# Substitutions in an antibody Fv against a bacterial DUF4375 protein

A helical glutamate, ringed by antibody side chains, marks this site on a bacterial DUF4375 domain-containing protein. Every structure and binding change here is a computational prediction, not an observation.

Target: MTEIERNDYFYVCSLIEYIARETKNHRGYIVECIGQEGIENLLYDAEVNHCLSFEQVCDEVVEVYKIKEGKFDTISECQYDVPSFLDIGKLYSIMIEDCAKEGNEAEELIKIFTSFISDEISDFNTDLYYQNPDYIECSYKEGQLLA

Starting Fv: VH: QVQLPESGPRLVKPSETLSLTCSVSGELIEESYNLYTWIRQHPGKGLEWIGNISRKGRTTYSPSLKTRLTISIDTSKNQFYLRLNSATAADTAVYYCARNSFEIDEELGFVPYMDVWGQGTTVTVSS VL: DIVMTQSPLSLPVTPGEPASISCRSSQSLLVGFGGSYLDWYLQKPGQSPQLLIYLDSIRASGVPDRFSGSGSGTYFTLKISRVEAEDVGVYYCMQILNLSLTFGQGTKVEIK

A model of the two together, with the target as the first chain:
């Protein structure tokens, strides 16, 4: 991936996490509402949308894709430091670059977010290995958390 | 070092099209996450934003100028352009190009600012 | 359209004295938890504008410590703790909250 492509994926992954936190949703649900074409449009628009606040873009995406308020909140009662939505966006962007076949990065984004791994990444109430990109990536590839 | 020299005719007749070029040096537009911007300053007045463009050609225009305004980009020449149709004396100004840049902040995300400006070119609209 | 209103429009100063310029926006420029999308620019006589402050309070690279910014979402202040002769020019605030950018009218700072 080029540096510009990395920025586009970093932005869109961060936006998905931001929206999920604001709406209390599983990240897989957010990505399913947006859909393949919607994700591709957000990636294409990242070069302009990153000039806007995340709040503004979030409100627009929620309205356009009819994203409903949920009840999945792993932050409000977390006993540990919660990573920023940008830290999480970076994690996903690295996983996409490492796991995708060339030219299939948008499809891999959807696959990662709709897999079991997105709920595991969102389990912030731990001081353990979920912040280790290598562990997360290997678990995703295996289809289950590693021992 | 990034520079944004403006160029084009300094005198434009009323009703004709005002056309300017911004030549980008020190970076490649096609490799840039920046936006590229036109701003003008009427004699003795403040700054007025005209519009901006991304490397893919996505534009945002000032509402007051939108009906007469075209901003375009040519990444192979590393240039972006201003075209303002049906010029009047009210379009007499110094025209600047500028770069809208970003830094990534771990708490705020992408933080925008305009850090590089051209030297400006004076365009007079007169018979 | 977000309207930006500066005060004062003209500010005569004595070197070594402090100076303060205010800017008001017609709507909030707050972003997240960390500030407002409000920039300050200085246009020295005969020169192009240059960035001084972004995110209402962060000094751009190379800008002296005597410049400081603060804000509250709709009301912003640029302060110069000790004015120097090189600080003369026109100061502009600008909102950068959306792609439709808006400048204040400018504040002309001159030596008395």
């Amino acid at each position: 991936m080029t540096e510009i492509e990395r920025n586009d994926y970093f932005y869109v992954c961060s936006l998905i996490e931001y929206i999920a936190r604001e709406t209390k949703n599983h990240r897989g649900y957010i990505v399913e509402c947006i859909g393949q074409e919607g994700i591709e449009n957000l990636l294409y628009d990242a070069e302009v949308n990153h000039c806007l606040s995340f709040e503004q873009v979030c409100d627009e995406v929620v309205e356009v894709y009819k994203i409903k308020e949920g009840k999945f909140d792993t932050i409000s009662e977390c006993q540990y430091d919660v990573p920023s939505f940008l830290d999480i966006g970076k994690l996903y962007s690295i996983m996409i670059e490492d796991c995708a076949k060339e030219g299939n990065e948008a499809e891999e984004l959807i696959k990662i977010f709709t897999s079991f791994i997105s709920d595991e990444i969102s389990d912030f109430n731990t001081d353990l290995y979920y912040q280790n990109p290598d562990y997360i990536e290997c678990s995703y590839k295996e289809g289950q958390l590693l021992a | 070092q990034v520079q944004l020299p403006e160029s084009g005719p300094r005198l434009v007749k009323p009703s004709e099209t005002l056309s300017l070029t911004c030549s980008v040096s020190g970076e490649l537009i096609e490799e840039s996450y920046n936006l590229y911007t036109w701003i003008r300053q009427h004699p003795g007045k403040g700054l007025e934003w005209i519009g901006n463009i991304s490397r893919k050609g996505r534009t945002t225009y000032s509402p007051s100028l939108k009906t007469r305004l075209t901003i375009s980009i040519d990444t192979s020449k590393n240039q972006f352009y201003l075209r303002l149709n049906s010029a009047t004396a009210a379009d007499t100004a110094v025209y600047y190009c500028a770069r809208n840049s970003f830094e990534i902040d771990e708490e705020l995300g992408f933080v925008p600012y305009m850090d590089v400006w051209g030297q400006g070119t004076t365009v007079t609209v007169s018979s | 359209d977000i309207v930006m209103t500066q005060s004062p429009l003209s500010l005569p100063v004595t070197p070594g004295e402090p100076a303060s310029i205010s800017c008001r926006s017609s709507q909030s420029l707050l972003v997240g938890f960390g500030g407002s999308y409000l920039d300050w620019y200085l246009q020295k006589p005969g020169q192009s504008p240059q960035l001084l402050i972004y995110l209402d309070s962060i000094r751009a690279s190379g800008v002296p410590d005597r410049f400081s910014g603060s804000g509250s979402g709709t009301y912003f202040t640029l302060k110069i703790s000790r004015v120097e002769a090189e600080d003369v020019g026109v100061y502009y605030c600008m909102q950068i909250l959306n792609l439709s950018l808006t400048f204040g009218q400018g504040t002309k700072v001159e030596i008395k």

Numbering is sequential along each chain. The glutamate, target E47, meets VH Y33 in CDR-H1 and VH S54, R55 and K56 in CDR-H2. CDR-H3 covers target F10, Y11 and H50, while VL touches target V48, C51 and S53.

## VH G109→Y and F110→I

G109→Y with F110→I renders the binder far less potent in prediction, and the start remains the running best. In CDR-H3, F110 lies against target F10, Y11 and H50, while G109 grazes target F54 and L86. The variant cannot be placed reliably, so the lost aromatic ring and added bulk are only possible causes.

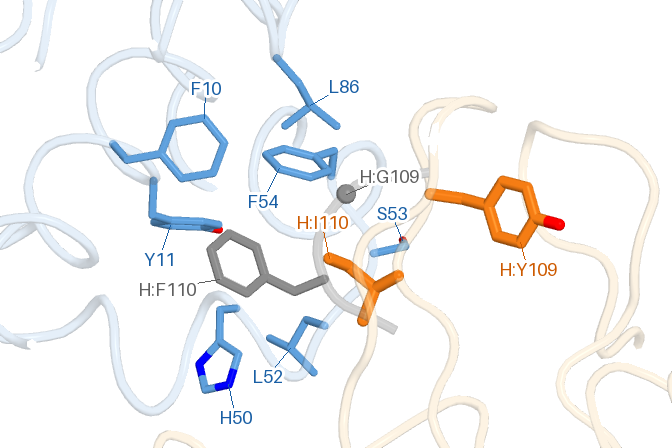
VH F110→I and G109→Y near target F10, Y11, H50 and F54, with old side chains gray, new ones orange and target residues blue. Each close-up shows one of several predicted models, with close polar atoms joined by dashes; the text follows the consensus of the predictions, so the two can differ.

## VH E106→H, L108→Y and F110→S

In the E106→H, L108→Y, F110→S variant, predicted recognition is much poorer. These CDR-H3 substitutions remove an acid near target D87, enlarge a marginal leucine and again delete the F110 ring. No dependable pose emerges, though the shared loss makes F110 a suspect.

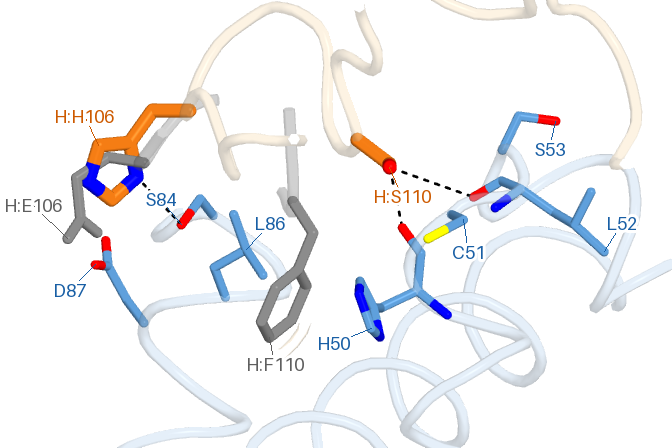
VH F110→S and E106→H near target H50, S84, L86 and D87.

## VH R55→Q

The predicted effect of R55→Q on binding is an improvement, and it becomes the running best. Glutamine keeps the packing on target I4 but gives up the salt bridge to E47. Meanwhile, VH K56 gains a salt bridge to target D8 and a backbone hydrogen bond to E47, and VH Y33 bonds to the E47 backbone. A shorter, neutral side chain may let these neighbours settle better.

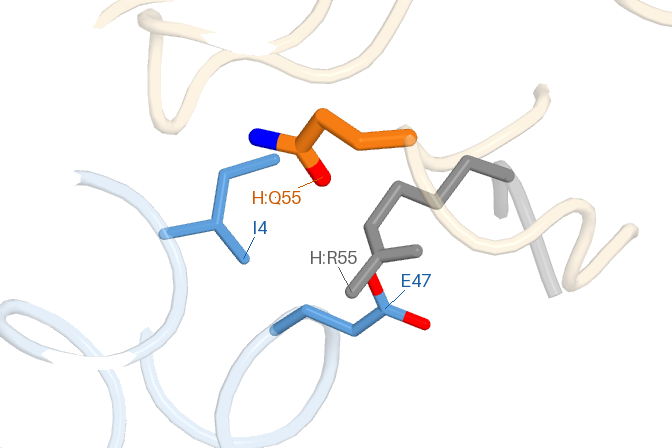
VH R55→Q beside target I4 and E47.

## VH Y33→I, VH F102→L and VL V31→S

Introduce Y33→I, F102→L and V31→S and what you get is a steep decline in predicted binding. Y33 spans target I4, N7, E47 and H50 and hydrogen-bonds to D8, a reach isoleucine lacks. F102 rests on target H50, and V31 on target S53. With no trustworthy pose, these losses cannot be separated.

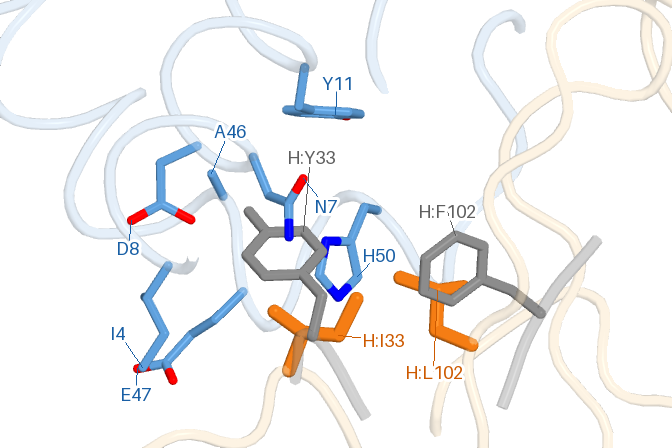
VH Y33→I and F102→L near target N7, D8, E47 and H50.

## VH Y33→W and K56→R

The Y33→W, K56→R variant is predicted to leave this binder better able to bind, and both substitutions carry forward. Tryptophan gives up tyrosine's bonds to the backbone of target A46 and E47, but keeps the D8 hydrogen bond and extends its packing to Y11. Arginine forms salt bridges with both D8 and E47, where lysine bridged only to D8. Either the broader ring or the broader charged group could explain the gain.

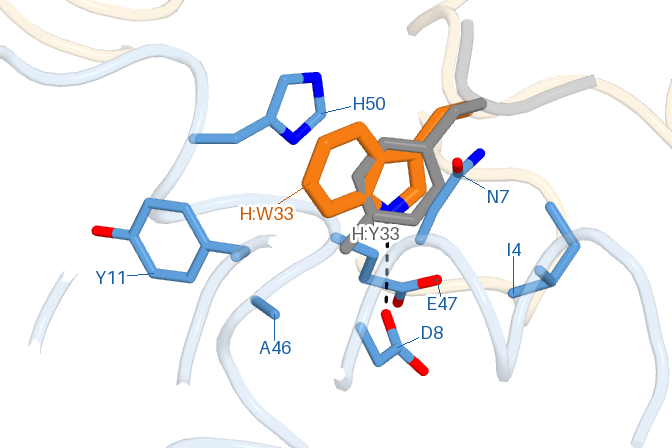
VH Y33→W among target N7, D8, Y11, E47 and H50.

## VH T60→Q, VH D105→I and VL F33→K

In the model, the T60→Q, D105→I, F33→K variant seems to bind more strongly than the running best, and replaces it. Q60 just reaches target V48, I105 grazes target L86 as aspartate did, and VL position 33 stays out of steady contact. VH E107 newly packs on target S84. These contacts explain little, although a more positive binder might suit this acidic target.

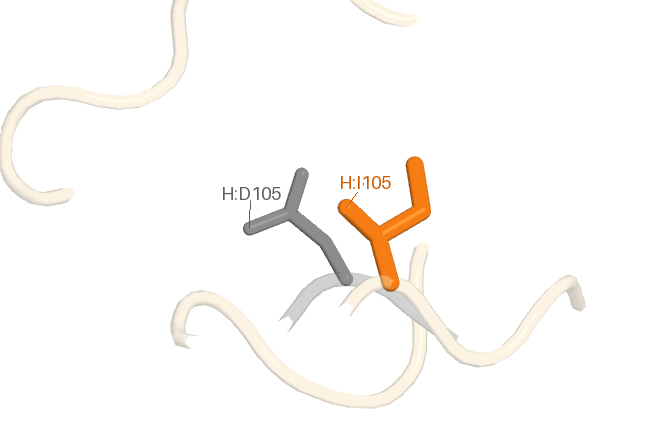
VH D105→I, with no target residue close enough to be drawn.

## VH S32→N, S54→D and F102→S

Together, S32→N, S54→D and F102→S render the binder far less potent in prediction. In place of serine's hydrogen bond to target E47, D54 sets one negative charge against another. S102 nearly loses target H50, and N32 stays peripheral. VH Q55 gains a bond to E47, but VH R56 loses its backbone bond and packing there. Repulsion and the missing ring are both plausible causes.

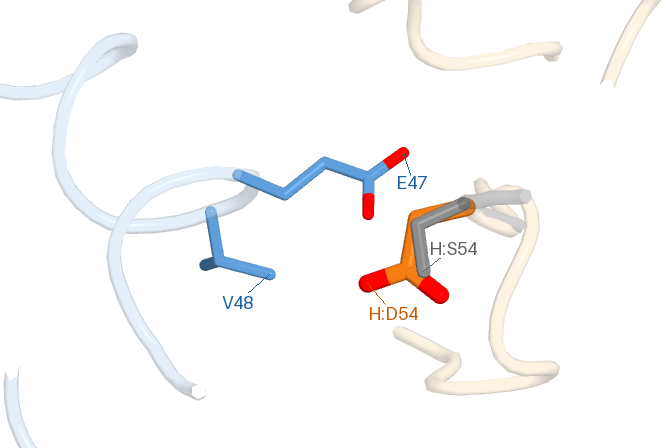
VH S54→D beside target E47 and V48.

## VH E30→A

In the E30→A variant, predicted recognition is intact but no better, so the running best stands. Both side chains only brush target I4, suggesting that this CDR-H1 position contributes little.

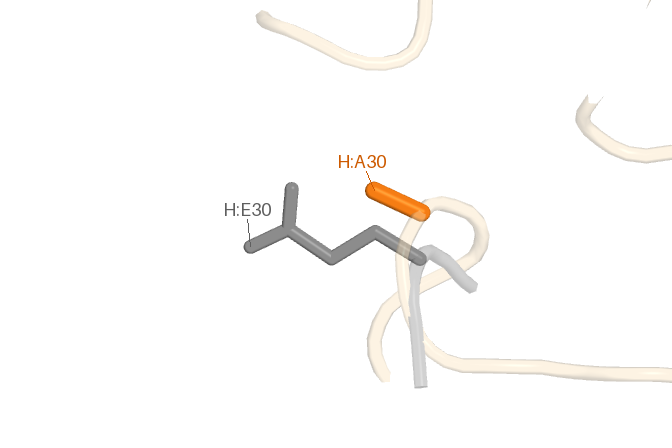
VH E30→A, with no target residue close enough to be drawn.

## VH E31→D, N34→D and F102→Y

The predicted effect of E31→D, N34→D and F102→Y, judged against the running best, is neutral, and they are not kept. Tyrosine lies on target H50 as phenylalanine did, so either ring appears acceptable. D31 only skims target I4, and position 34 still makes no steady contact. VH R56 loses its backbone bond to target E47 without evident cost.

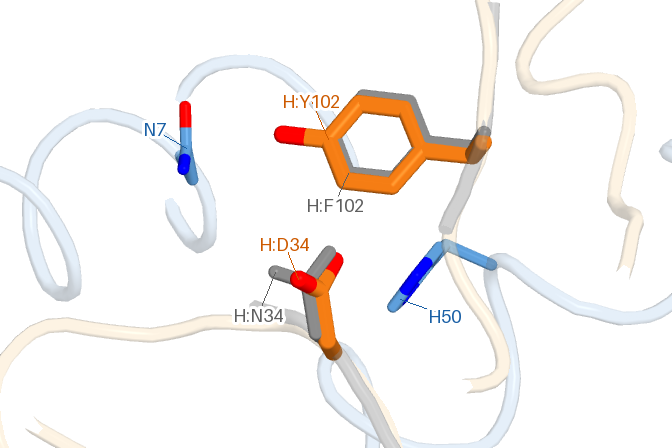
VH F102→Y and N34→D near target N7 and H50.

## VH S54→G, F110→S and P112→R

Introduce S54→G, F110→S and P112→R and predicted binding falls sharply. Glycine cannot keep serine's hydrogen bond to target E47. F110's packing across target F10, Y11, H50, F54 and L86 gives way to a serine touching C51 and bonding to the H50 backbone. R112 bonds to the C51 backbone, but VH W33 loses its bond to target D8. The new polar contacts apparently cannot repay these losses.

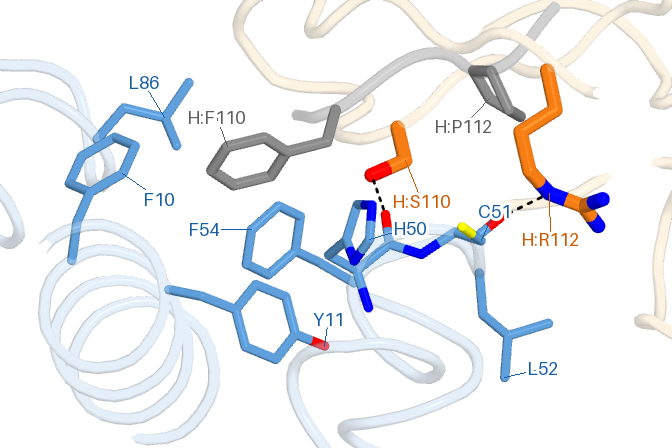
VH F110→S and P112→R near target F10, Y11, H50, C51 and F54.

## VL L97→P

The L97→P variant is predicted to leave this binder less able to bind. Both residues lie at the margin of target L52 and Q56. VH R56 loses its backbone bond to target E47, while VH Q55, Q60 and P112 gain contacts, so the interface offers no clear explanation. Proline may constrain CDR-L3 unfavourably.

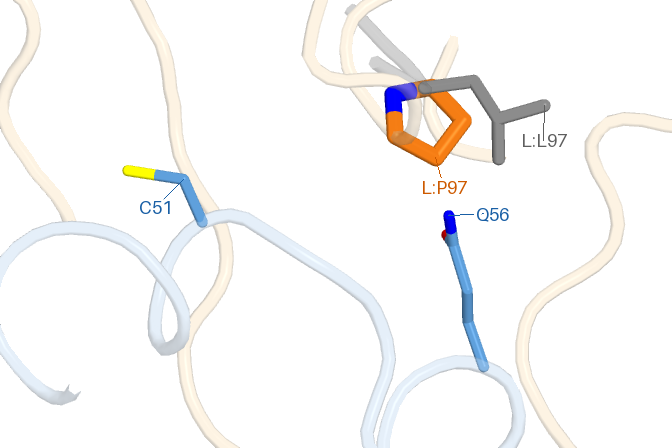
VL L97→P near target C51 and Q56.

## VH L35→Y and E107→L

In the model, the L35→Y, E107→L variant seems to bind much less strongly than the running best. Position 35 trades packing on target C51 for packing and a backbone bond at E47. VH S54 loses its packing on E47, and VH R56 its backbone bonds with target Y44 and E47, suggesting that tyrosine crowds CDR-H2. L107 also gives up the contact with target S84.

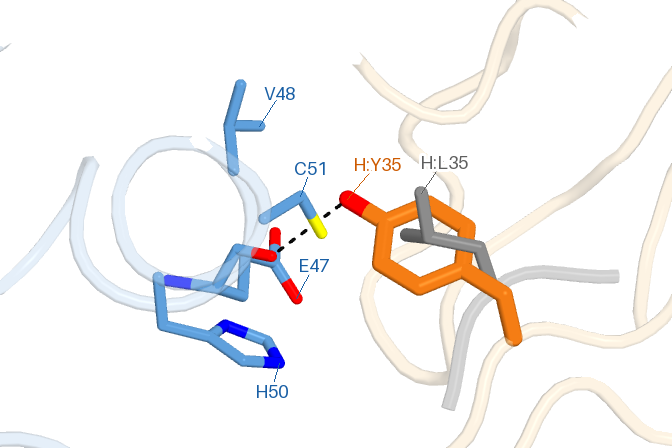
VH L35→Y near target E47, V48, H50 and C51.

## VH S54→N, R56→M and G109→K

Combined, S54→N, R56→M and G109→K render the binder far less potent in prediction. Methionine cannot reproduce R56's salt bridges to target D8 and E47, asparagine enlarges the serine beside E47, and lysine adds bulk near target F54 and L86. No reliable pose is available to tell these effects apart.

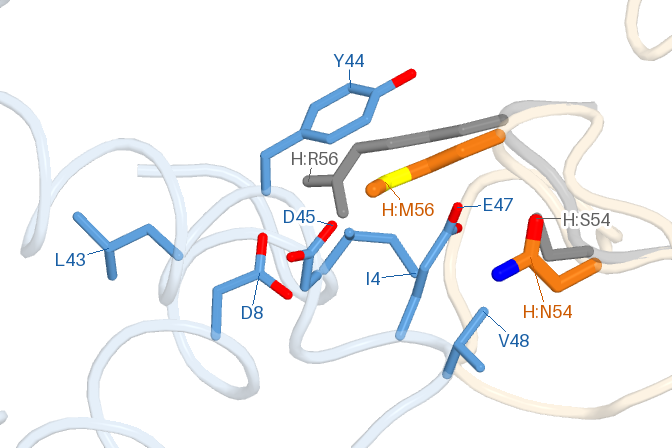
VH R56→M and S54→N, laid onto the earlier pose, near target D8, Y44 and E47.

## VH W33→I, VH E106→Q and VL L97→I

In the W33→I, E106→Q, L97→I variant, predicted recognition is poorer. I33 still reaches target N7 and H50 but loses the D8 hydrogen bond and the packing on I4, Y11, A46 and E47. Q106 keeps its bond to target S84 without the like charge near D87, and VL I97 gains a backbone bond to target Q56. Both changes look benign, leaving the lost indole as the likeliest cause.

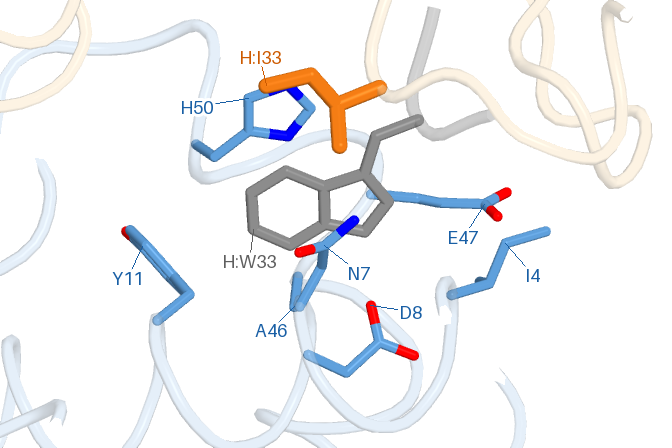
VH W33→I among target I4, N7, D8, Y11, E47 and H50.

## VH L35→K and S54→R

The predicted effect of L35→K with S54→R is a large reduction in binding. Lysine puts a charge where leucine rests on target C51. Arginine complements target E47 in charge but may be too large for serine's place. The variant has no credible pose, so both explanations are tentative.

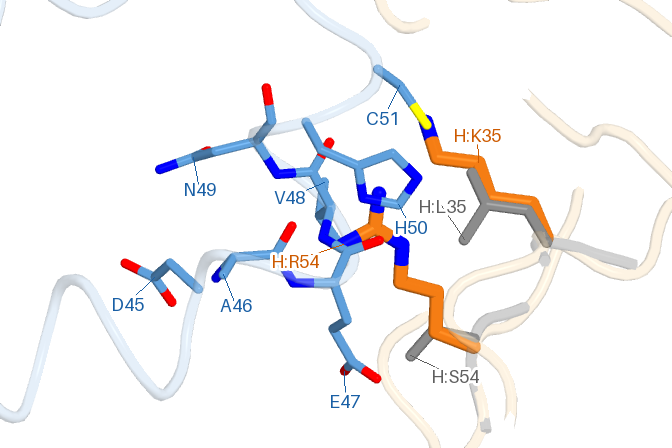
VH S54→R and L35→K, laid onto the earlier pose, near target E47, V48 and C51.

## The final design and the site's preferences

The best design carries VH Y33→W, R55→Q, K56→R, T60→Q and D105→I with VL F33→K. It has a confidently modelled interface and is predicted to bind far better than the start.

Final Fv: VH: QVQLPESGPRLVKPSETLSLTCSVSGELIEESWNLYTWIRQHPGKGLEWIGNISQRGRTQYSPSLKTRLTISIDTSKNQFYLRLNSATAADTAVYYCARNSFEIIEELGFVPYMDVWGQGTTVTVSS VL: DIVMTQSPLSLPVTPGEPASISCRSSQSLLVGKGGSYLDWYLQKPGQSPQLLIYLDSIRASGVPDRFSGSGSGTYFTLKISRVEAEDVGVYYCMQILNLSLTFGQGTKVEIK

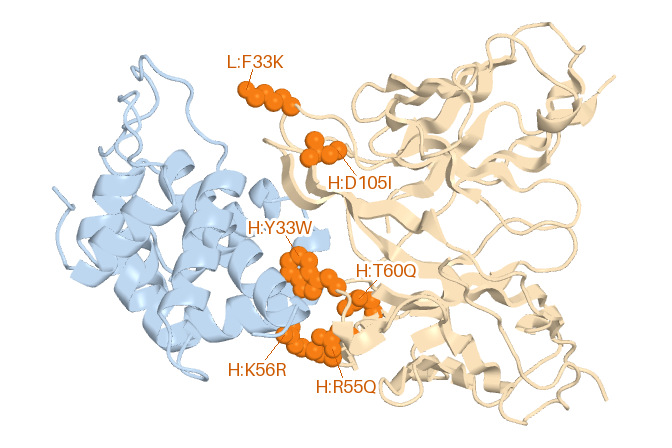
The final complex, with the target pale blue, the binder pale orange and side chains that differ from the start as orange spheres.

The predictions favor aromatic cover around target H50: tryptophan at VH 33, which also bonds to target D8, phenylalanine at VH 110 across target F10, Y11 and F54, and phenylalanine or tyrosine at VH 102. Around target E47, they favor a small serine at VH 54, glutamine over arginine at VH 55, and arginine at VH 56 bridging D8 and E47. VH R58 pairs with target D45, and leucines at VH 35 and VL 99 cover target C51.

The modelled results argue against removing those rings, replacing VH S54 or R56, putting bulk or charge at VH 35 or 109, and placing proline at VL 97. Only the proline is tested alone, so the other warnings are inferences from combined substitutions.